The target is the DUF541 domain-containing protein from Vibrio.

Target sequence: MMGRKYKIKYLINTFLILLLSAISFSSMSGSLEIDVTKINPSELDSIRPKIIIQNGEVRLSKVGFSTEKLVLDKPLEHSEARKKLYENVKSMLEKNKNILADIEEGKIPFPNESTKSSVTEALQFNDDFLESASDTLGSDVIDSNKLYFSTSYKGENVVISEVKDWTALEKRSISQVMSDPDNIVNTRLNRPGAVKRASVENGREIIRDLKKGGGEIKKVTAFMISDVLETNYRRMGFSTPNCF

Starting nanobody (VHH), numbered sequentially along the chain: AVQLQASGGGFVQPGGSLRLSCAASGFKSNFYVVGWFRQAPGKEREFVSAINLFDGSTYYADSVKGRFTISRDNSKNTVYLQMNSLRAEDTATYYCAAEFGPEFPVRVGGEYQYWGQGTQVTVSS

All structures and changes in binding here are computed predictions, not measurements.

## Variant 1

What does P105M, in the binder's CDR3, do to predicted affinity?

It falls sharply, so the starting design remains the incumbent. Pro105 rests against the target's Trp166, whereas the methionine variant cannot be placed reliably on the target. Proline may matter both for fitting against an aromatic ring and for stiffening the loop.

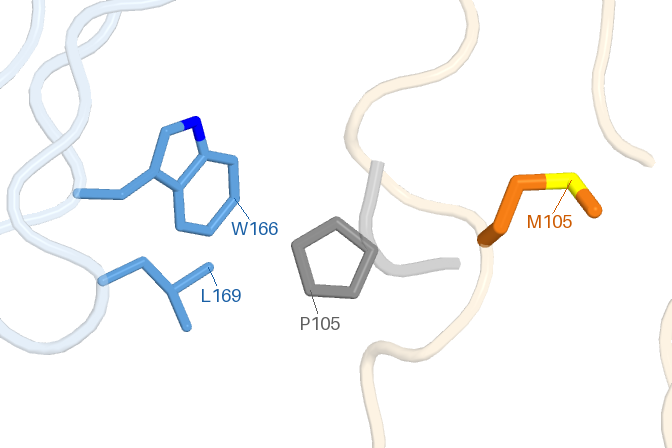
P105M overlaid on the earlier pose, with the old side chain in gray, the new one in orange and target Trp166 and Leu169 in blue. Dashes in these pictures mark polar contacts in a single prediction; the text counts only contacts that most of the models share.

## Variant 2

How does F31I, which trades an aromatic side chain in CDR1 for an aliphatic one, fare?

It ranks far lower than the incumbent. Phe31 nestles among the target's Phe125, Phe129, Phe223 and Ile225, and no dependable binding mode emerges with isoleucine. Hydrophobicity alone seems insufficient in a patch that probably suits a broad, flat ring.

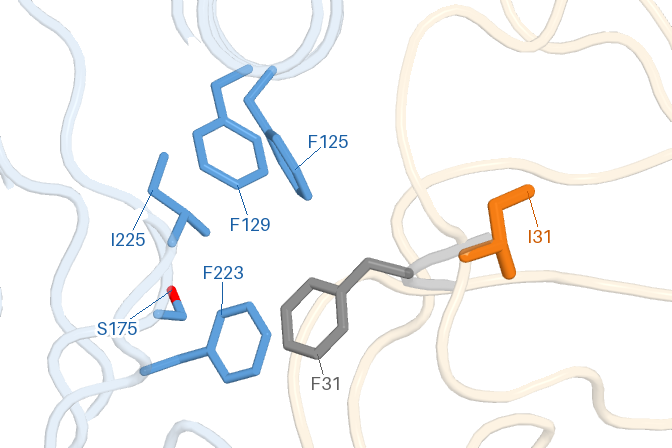
F31I beside target Phe125, Phe129, Phe223 and Ile225.

## Variant 3

What follows from F54L + F100Y + P102I, spanning CDR2 and CDR3?

The variant is predicted to bind much more weakly. In the incumbent, Phe54 meets target Met28, Ser29 and Phe125, Phe100 lies against target Asp128 and Ser132, and Pro102 grazes target Phe223. The new complex is too uncertain to interpret, and the loss cannot be assigned to any one substitution.

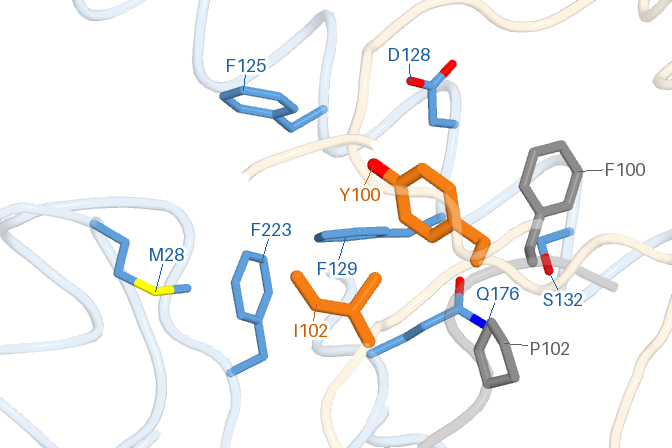
F100Y + P102I near target Phe125, Asp128, Phe129, Ser132 and Phe223.

## Variant 4

Where does F100L, alone in CDR3, rank?

It ranks higher and becomes the incumbent. Phe100 contacts the target's Asp128 and Ser132; leucine keeps Asp128 and reaches Phe129 as the binder shifts. A smaller, branched side chain may fit this target helix better and gain access to its hydrophobic surface.

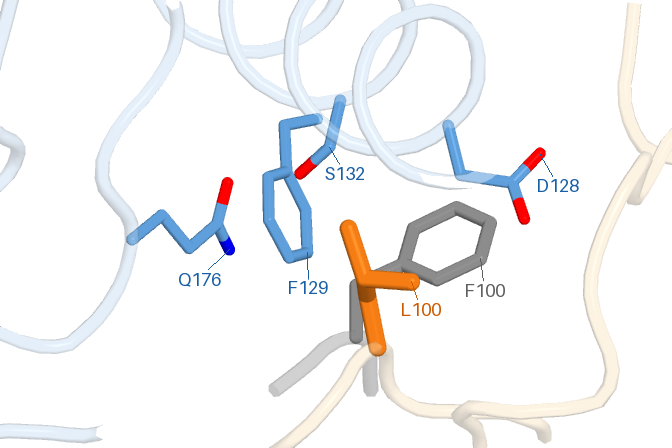
F100L with target Asp128, Phe129, Ser132 and Gln176.

## Variant 5

What happens when Y59G removes a CDR2 side chain?

Predicted affinity is about the same, and the incumbent stays. Tyr59 has no persistent target contact, and glycine only brushes target Ser24. The binder repositions, adding contacts from its Lys28 and Tyr32 to target Asp128 without a net benefit. The ring at position 59 appears dispensable.

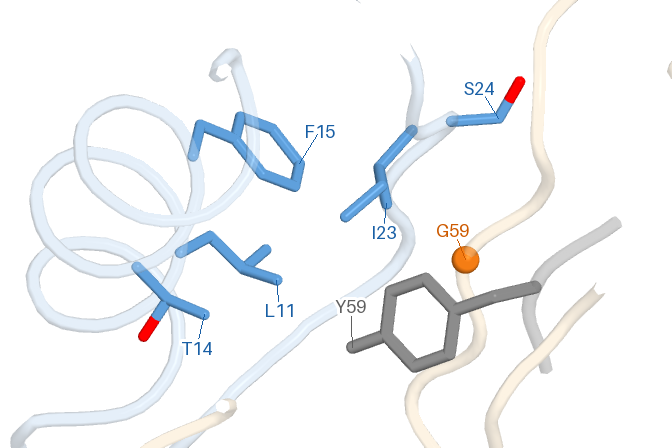
Y59G near target Phe15, Ile23 and Ser24.

## Variant 6

How does D55V, also in CDR2, compare with the incumbent?

It scores far below. Asp55 has no stable partner on the target at this stage, and the variant yields no trustworthy pose, so contacts do not explain the loss. One possibility is that β-branched valine distorts a turn that accommodates aspartate.

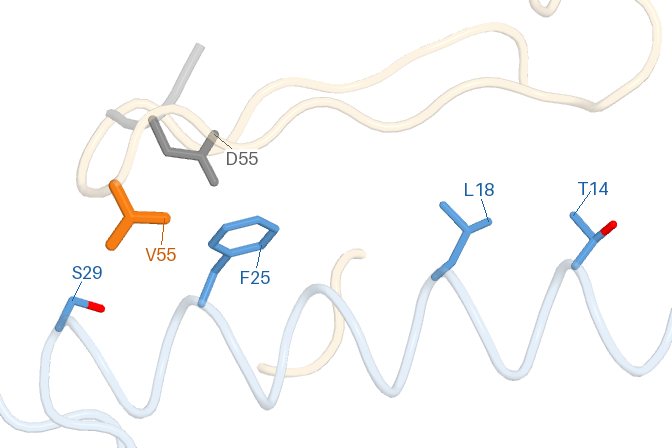
D55V with target Thr14, Leu18, Phe25 and Ser29.

## Variant 7

What is the effect of Y114H, at the end of CDR3?

The variant is predicted to bind more weakly. Tyr114 hydrogen-bonds to the target's Asp135, while histidine makes no lasting contact, perhaps because it is too short. The binder also moves: its Lys28 and Tyr32 gain contacts with target Asp128, but its Gln113 loses part of its hold on target Ser132.

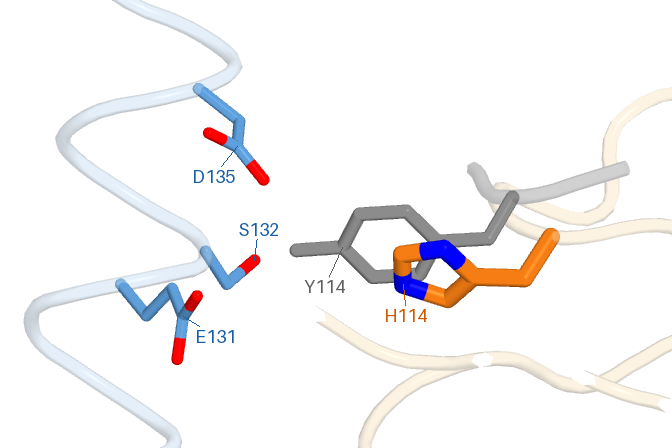
Y114H beside target Glu131, Ser132 and Asp135.

## Variant 8

How does predicted affinity respond to S29R in CDR1?

It drops steeply. The binder's Ser29 sits against target Phe125 and hydrogen-bonds to target Asp128 through both backbone and side chain. With arginine, the binder's position becomes uncertain. Although its charge complements aspartate, arginine is probably too long for a site so close to the helix.

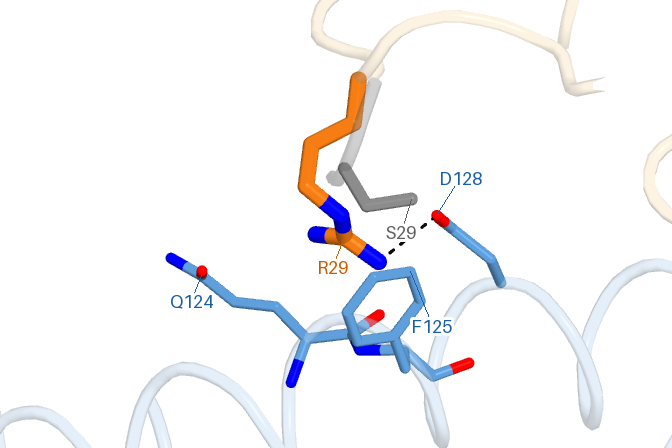
S29R with target Gln124, Phe125 and Asp128.

## Variant 9

And K28N, at the neighboring CDR1 position?

This variant ranks much lower than the incumbent. Lys28 lies along the target's Gln124 and Asp127, its backbone bonding to Asp128, while the asparagine variant has no convincing placement. Removing the charge should ease repulsion from target Lys97, so the result suggests that lysine's length, or its attraction to the acidic helix, matters more.

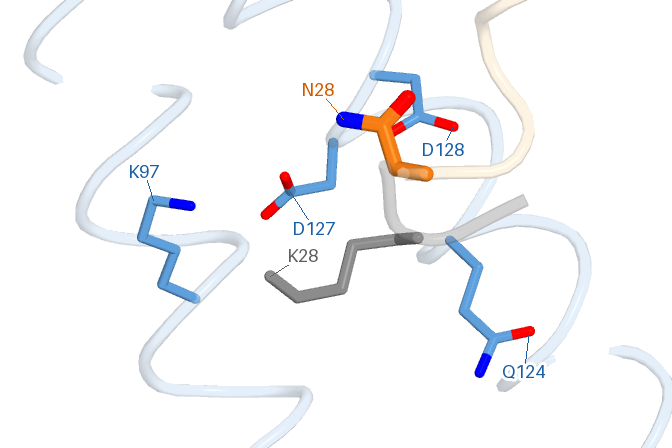
K28N overlaid on the earlier pose, with target Lys97, Gln124, Asp127 and Asp128.

## Variant 10

What does S29Y do, keeping a hydroxyl in CDR1 but mounting it on a ring?

Predicted affinity falls a long way. Serine fits against target Phe125 and bonds to Asp128, but with tyrosine no reliable complex is found. The ring likely crowds the helix and carries the hydroxyl beyond its partner, consistent with the result for arginine.

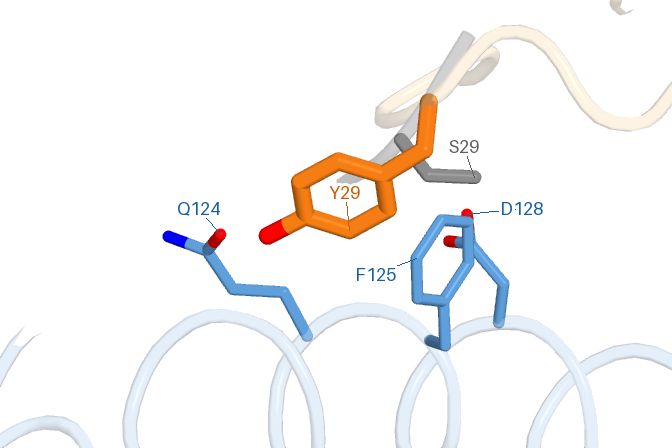
S29Y beside target Gln124, Phe125 and Asp128.

## Variant 11

How does F104W, a larger ring in CDR3, perform?

It scores about level with the incumbent and is not kept. Phe104 does not consistently touch the target, and tryptophan merely skims target Ser27. A shift brings the binder's Leu100 against target Gln176, but the extra aromatic surface itself seems to go largely unused.

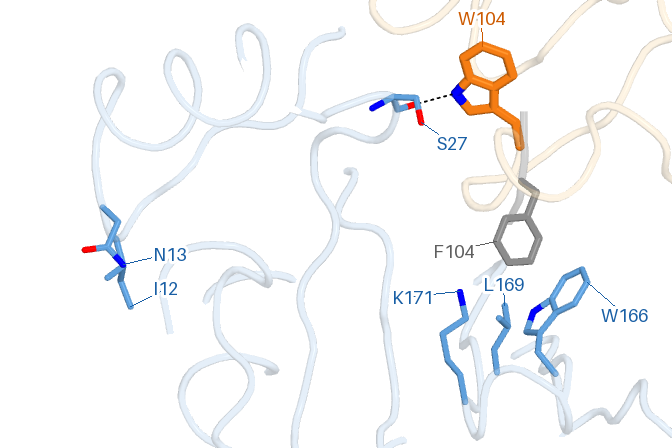
F104W near target Ser27, Trp166, Leu169 and Lys171.

## Variant 12

What comes of adding a hydroxyl in CDR2 with F54Y?

Predicted affinity hardly changes, and Phe54 stays. Both rings contact the target's Phe125, and tyrosine also reaches Phe223 in an adjusted pose. The hydroxyl forms no hydrogen bond with the target, suggesting that the shared ring does the work.

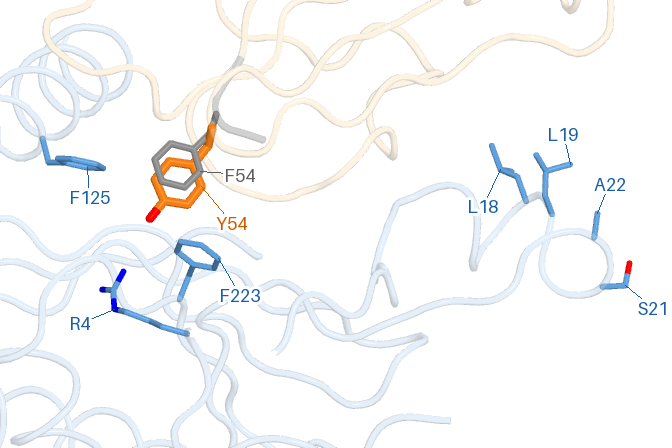
F54Y with target Ala22, Phe125 and Phe223.

## Variant 13

Where does G109Q, which adds a polar side chain to CDR3, place?

It scores above the incumbent and is carried forward with F100L. Neither glycine nor glutamine holds a steady contact here. Instead the binder resettles, with its Pro105 meeting target Phe25 and its Glu111 forming a salt bridge to target Lys164. The benefit is probably indirect, as replacing a flexible glycine may favor a loop shape that presents these residues.

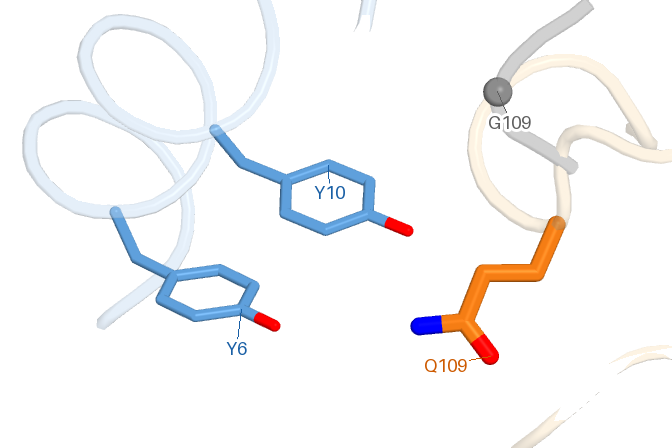
G109Q with the old binder overlaid on the new pose, near target Tyr6 and Tyr10.

## Variant 14

How does S29Y fare with Gln109 in place?

Again it is predicted to bind far more weakly. The incumbent's Ser29 still engages target Phe125 and Asp128, and tyrosine again leaves the complex unresolved. The change in CDR3 apparently makes no extra room at CDR1.

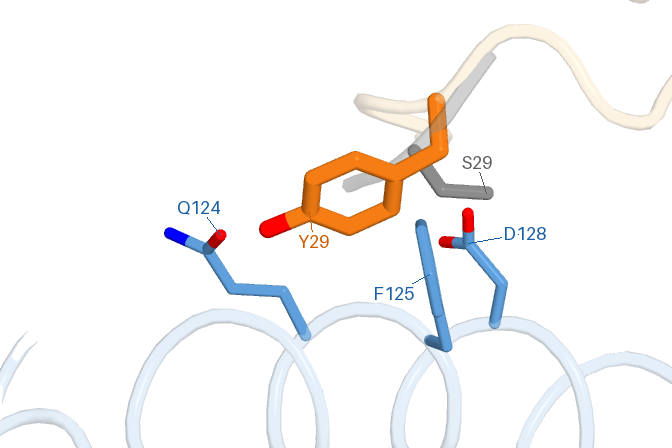
S29Y with target Gln124, Phe125 and Asp128.

## Variant 15

What results when D55N + P105E + E111D rearranges the acidic groups of CDR2 and CDR3?

The variant ranks far lower. Asp55 now hydrogen-bonds to target Ser27, a link that asparagine loses as the pose changes. Pro105 lies against target Phe25 and Trp166, whereas glutamate only grazes Trp166. Shortening Glu111 to aspartate forfeits the salt bridge to target Lys164 and most of the contact with Trp166. A charge facing aromatic rings and a shorter reach are plausible costs, but their shares cannot be separated.

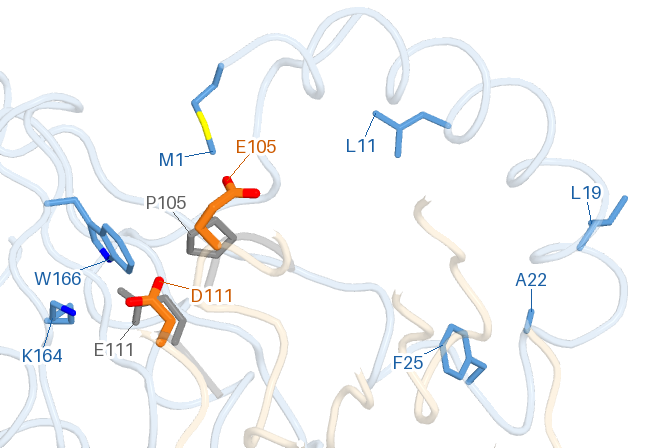
P105E + E111D near target Phe25, Lys164 and Trp166.

## Variant 16

What does Y59R + L100I + Q113K do in the same loops?

Predicted affinity rises, and this variant becomes the incumbent. Unlike tyrosine, Arg59 hydrogen-bonds to target Ser24 and the backbone of Phe25, a role suited to its long, donor-rich side chain. Ile100 retains leucine's current contacts with target Asp128, Phe129, Ser132 and Gln176. Lys113 keeps glutamine's hydrogen bonds to the side chains of target Ser132 and Thr136, but loses the bond to the Ser132 backbone and sits near the like-charged target Lys146. Elsewhere, the binder's Lys28 gains contact with the target's Leu100. Arg59 offers a plausible explanation, although no variant isolates it.

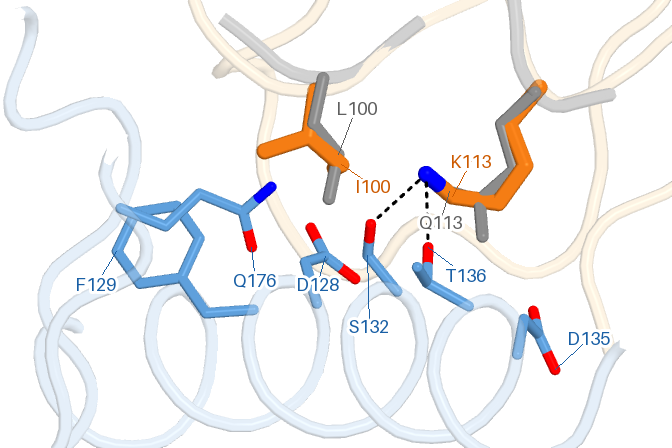
L100I + Q113K with target Asp128, Phe129, Ser132, Thr136 and Gln176.

## Variant 17

How does F27N, an aromatic-to-polar substitution in CDR1, compare?

It scores far below the incumbent and is set aside. Phe27 leans on the target's Asp128, and the asparagine variant cannot be positioned with confidence. That modest contact hardly explains so large a loss, so the ring may also support the shape of CDR1.

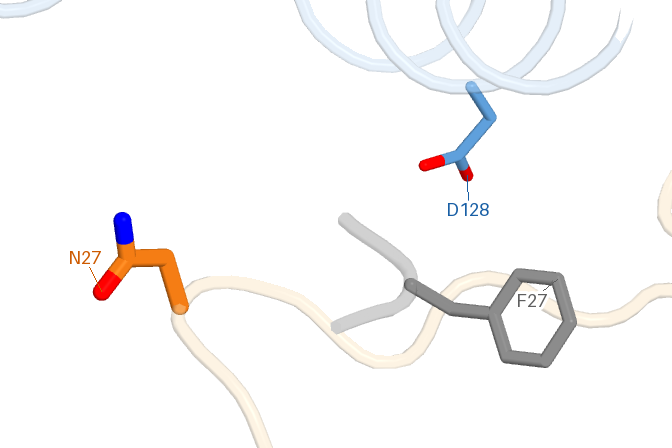
F27N overlaid on the earlier pose, beside target Asp128.

## What the predictions favor

The best design overall is variant 16, which carries Y59R + F100I + G109Q + Q113K relative to the start and is predicted to bind far more tightly than it.

Final sequence: AVQLQASGGGFVQPGGSLRLSCAASGFKSNFYVVGWFRQAPGKEREFVSAINLFDGSTRYADSVKGRFTISRDNSKNTVYLQMNSLRAEDTATYYCAAEIGPEFPVRVQGEYKYWGQGTQVTVSS

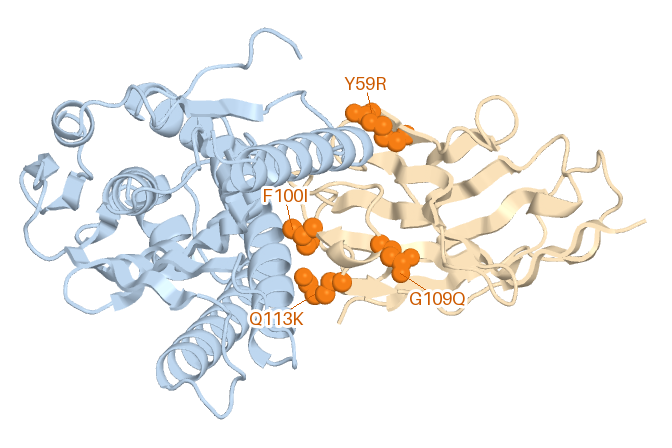
The final complex, with the target in pale blue, the binder in pale orange and side chains that differ from the start as orange spheres.

In CDR1, the predictions favor keeping Phe27, the long Lys28 and the small, hydrogen-bonding Ser29 against the target helix around Asp128, with aromatic Phe31 in the target's phenylalanine-rich patch. In CDR2, either phenylalanine or tyrosine suits position 54, while Asp55 and Arg59 supply hydrogen bonds to the target loop from Ser24 to Ser27.

In CDR3, they favor a branched aliphatic residue at 100, Pro105 against target Phe25 and Trp166, and glutamine over glycine at 109. The best design also has Glu111 reaching target Lys164, a hydrogen-bond donor at 113 for target Ser132 and Thr136, and Tyr114 bonding to target Asp135. Arg59, Ile100 and Lys113 are supported only as a set.

The predictions argue against bulk at binder position 29, asparagine at 27 or 28, isoleucine at 31, valine at 55, histidine at 114 and replacing Pro105. A larger ring at 104 brings no predicted gain.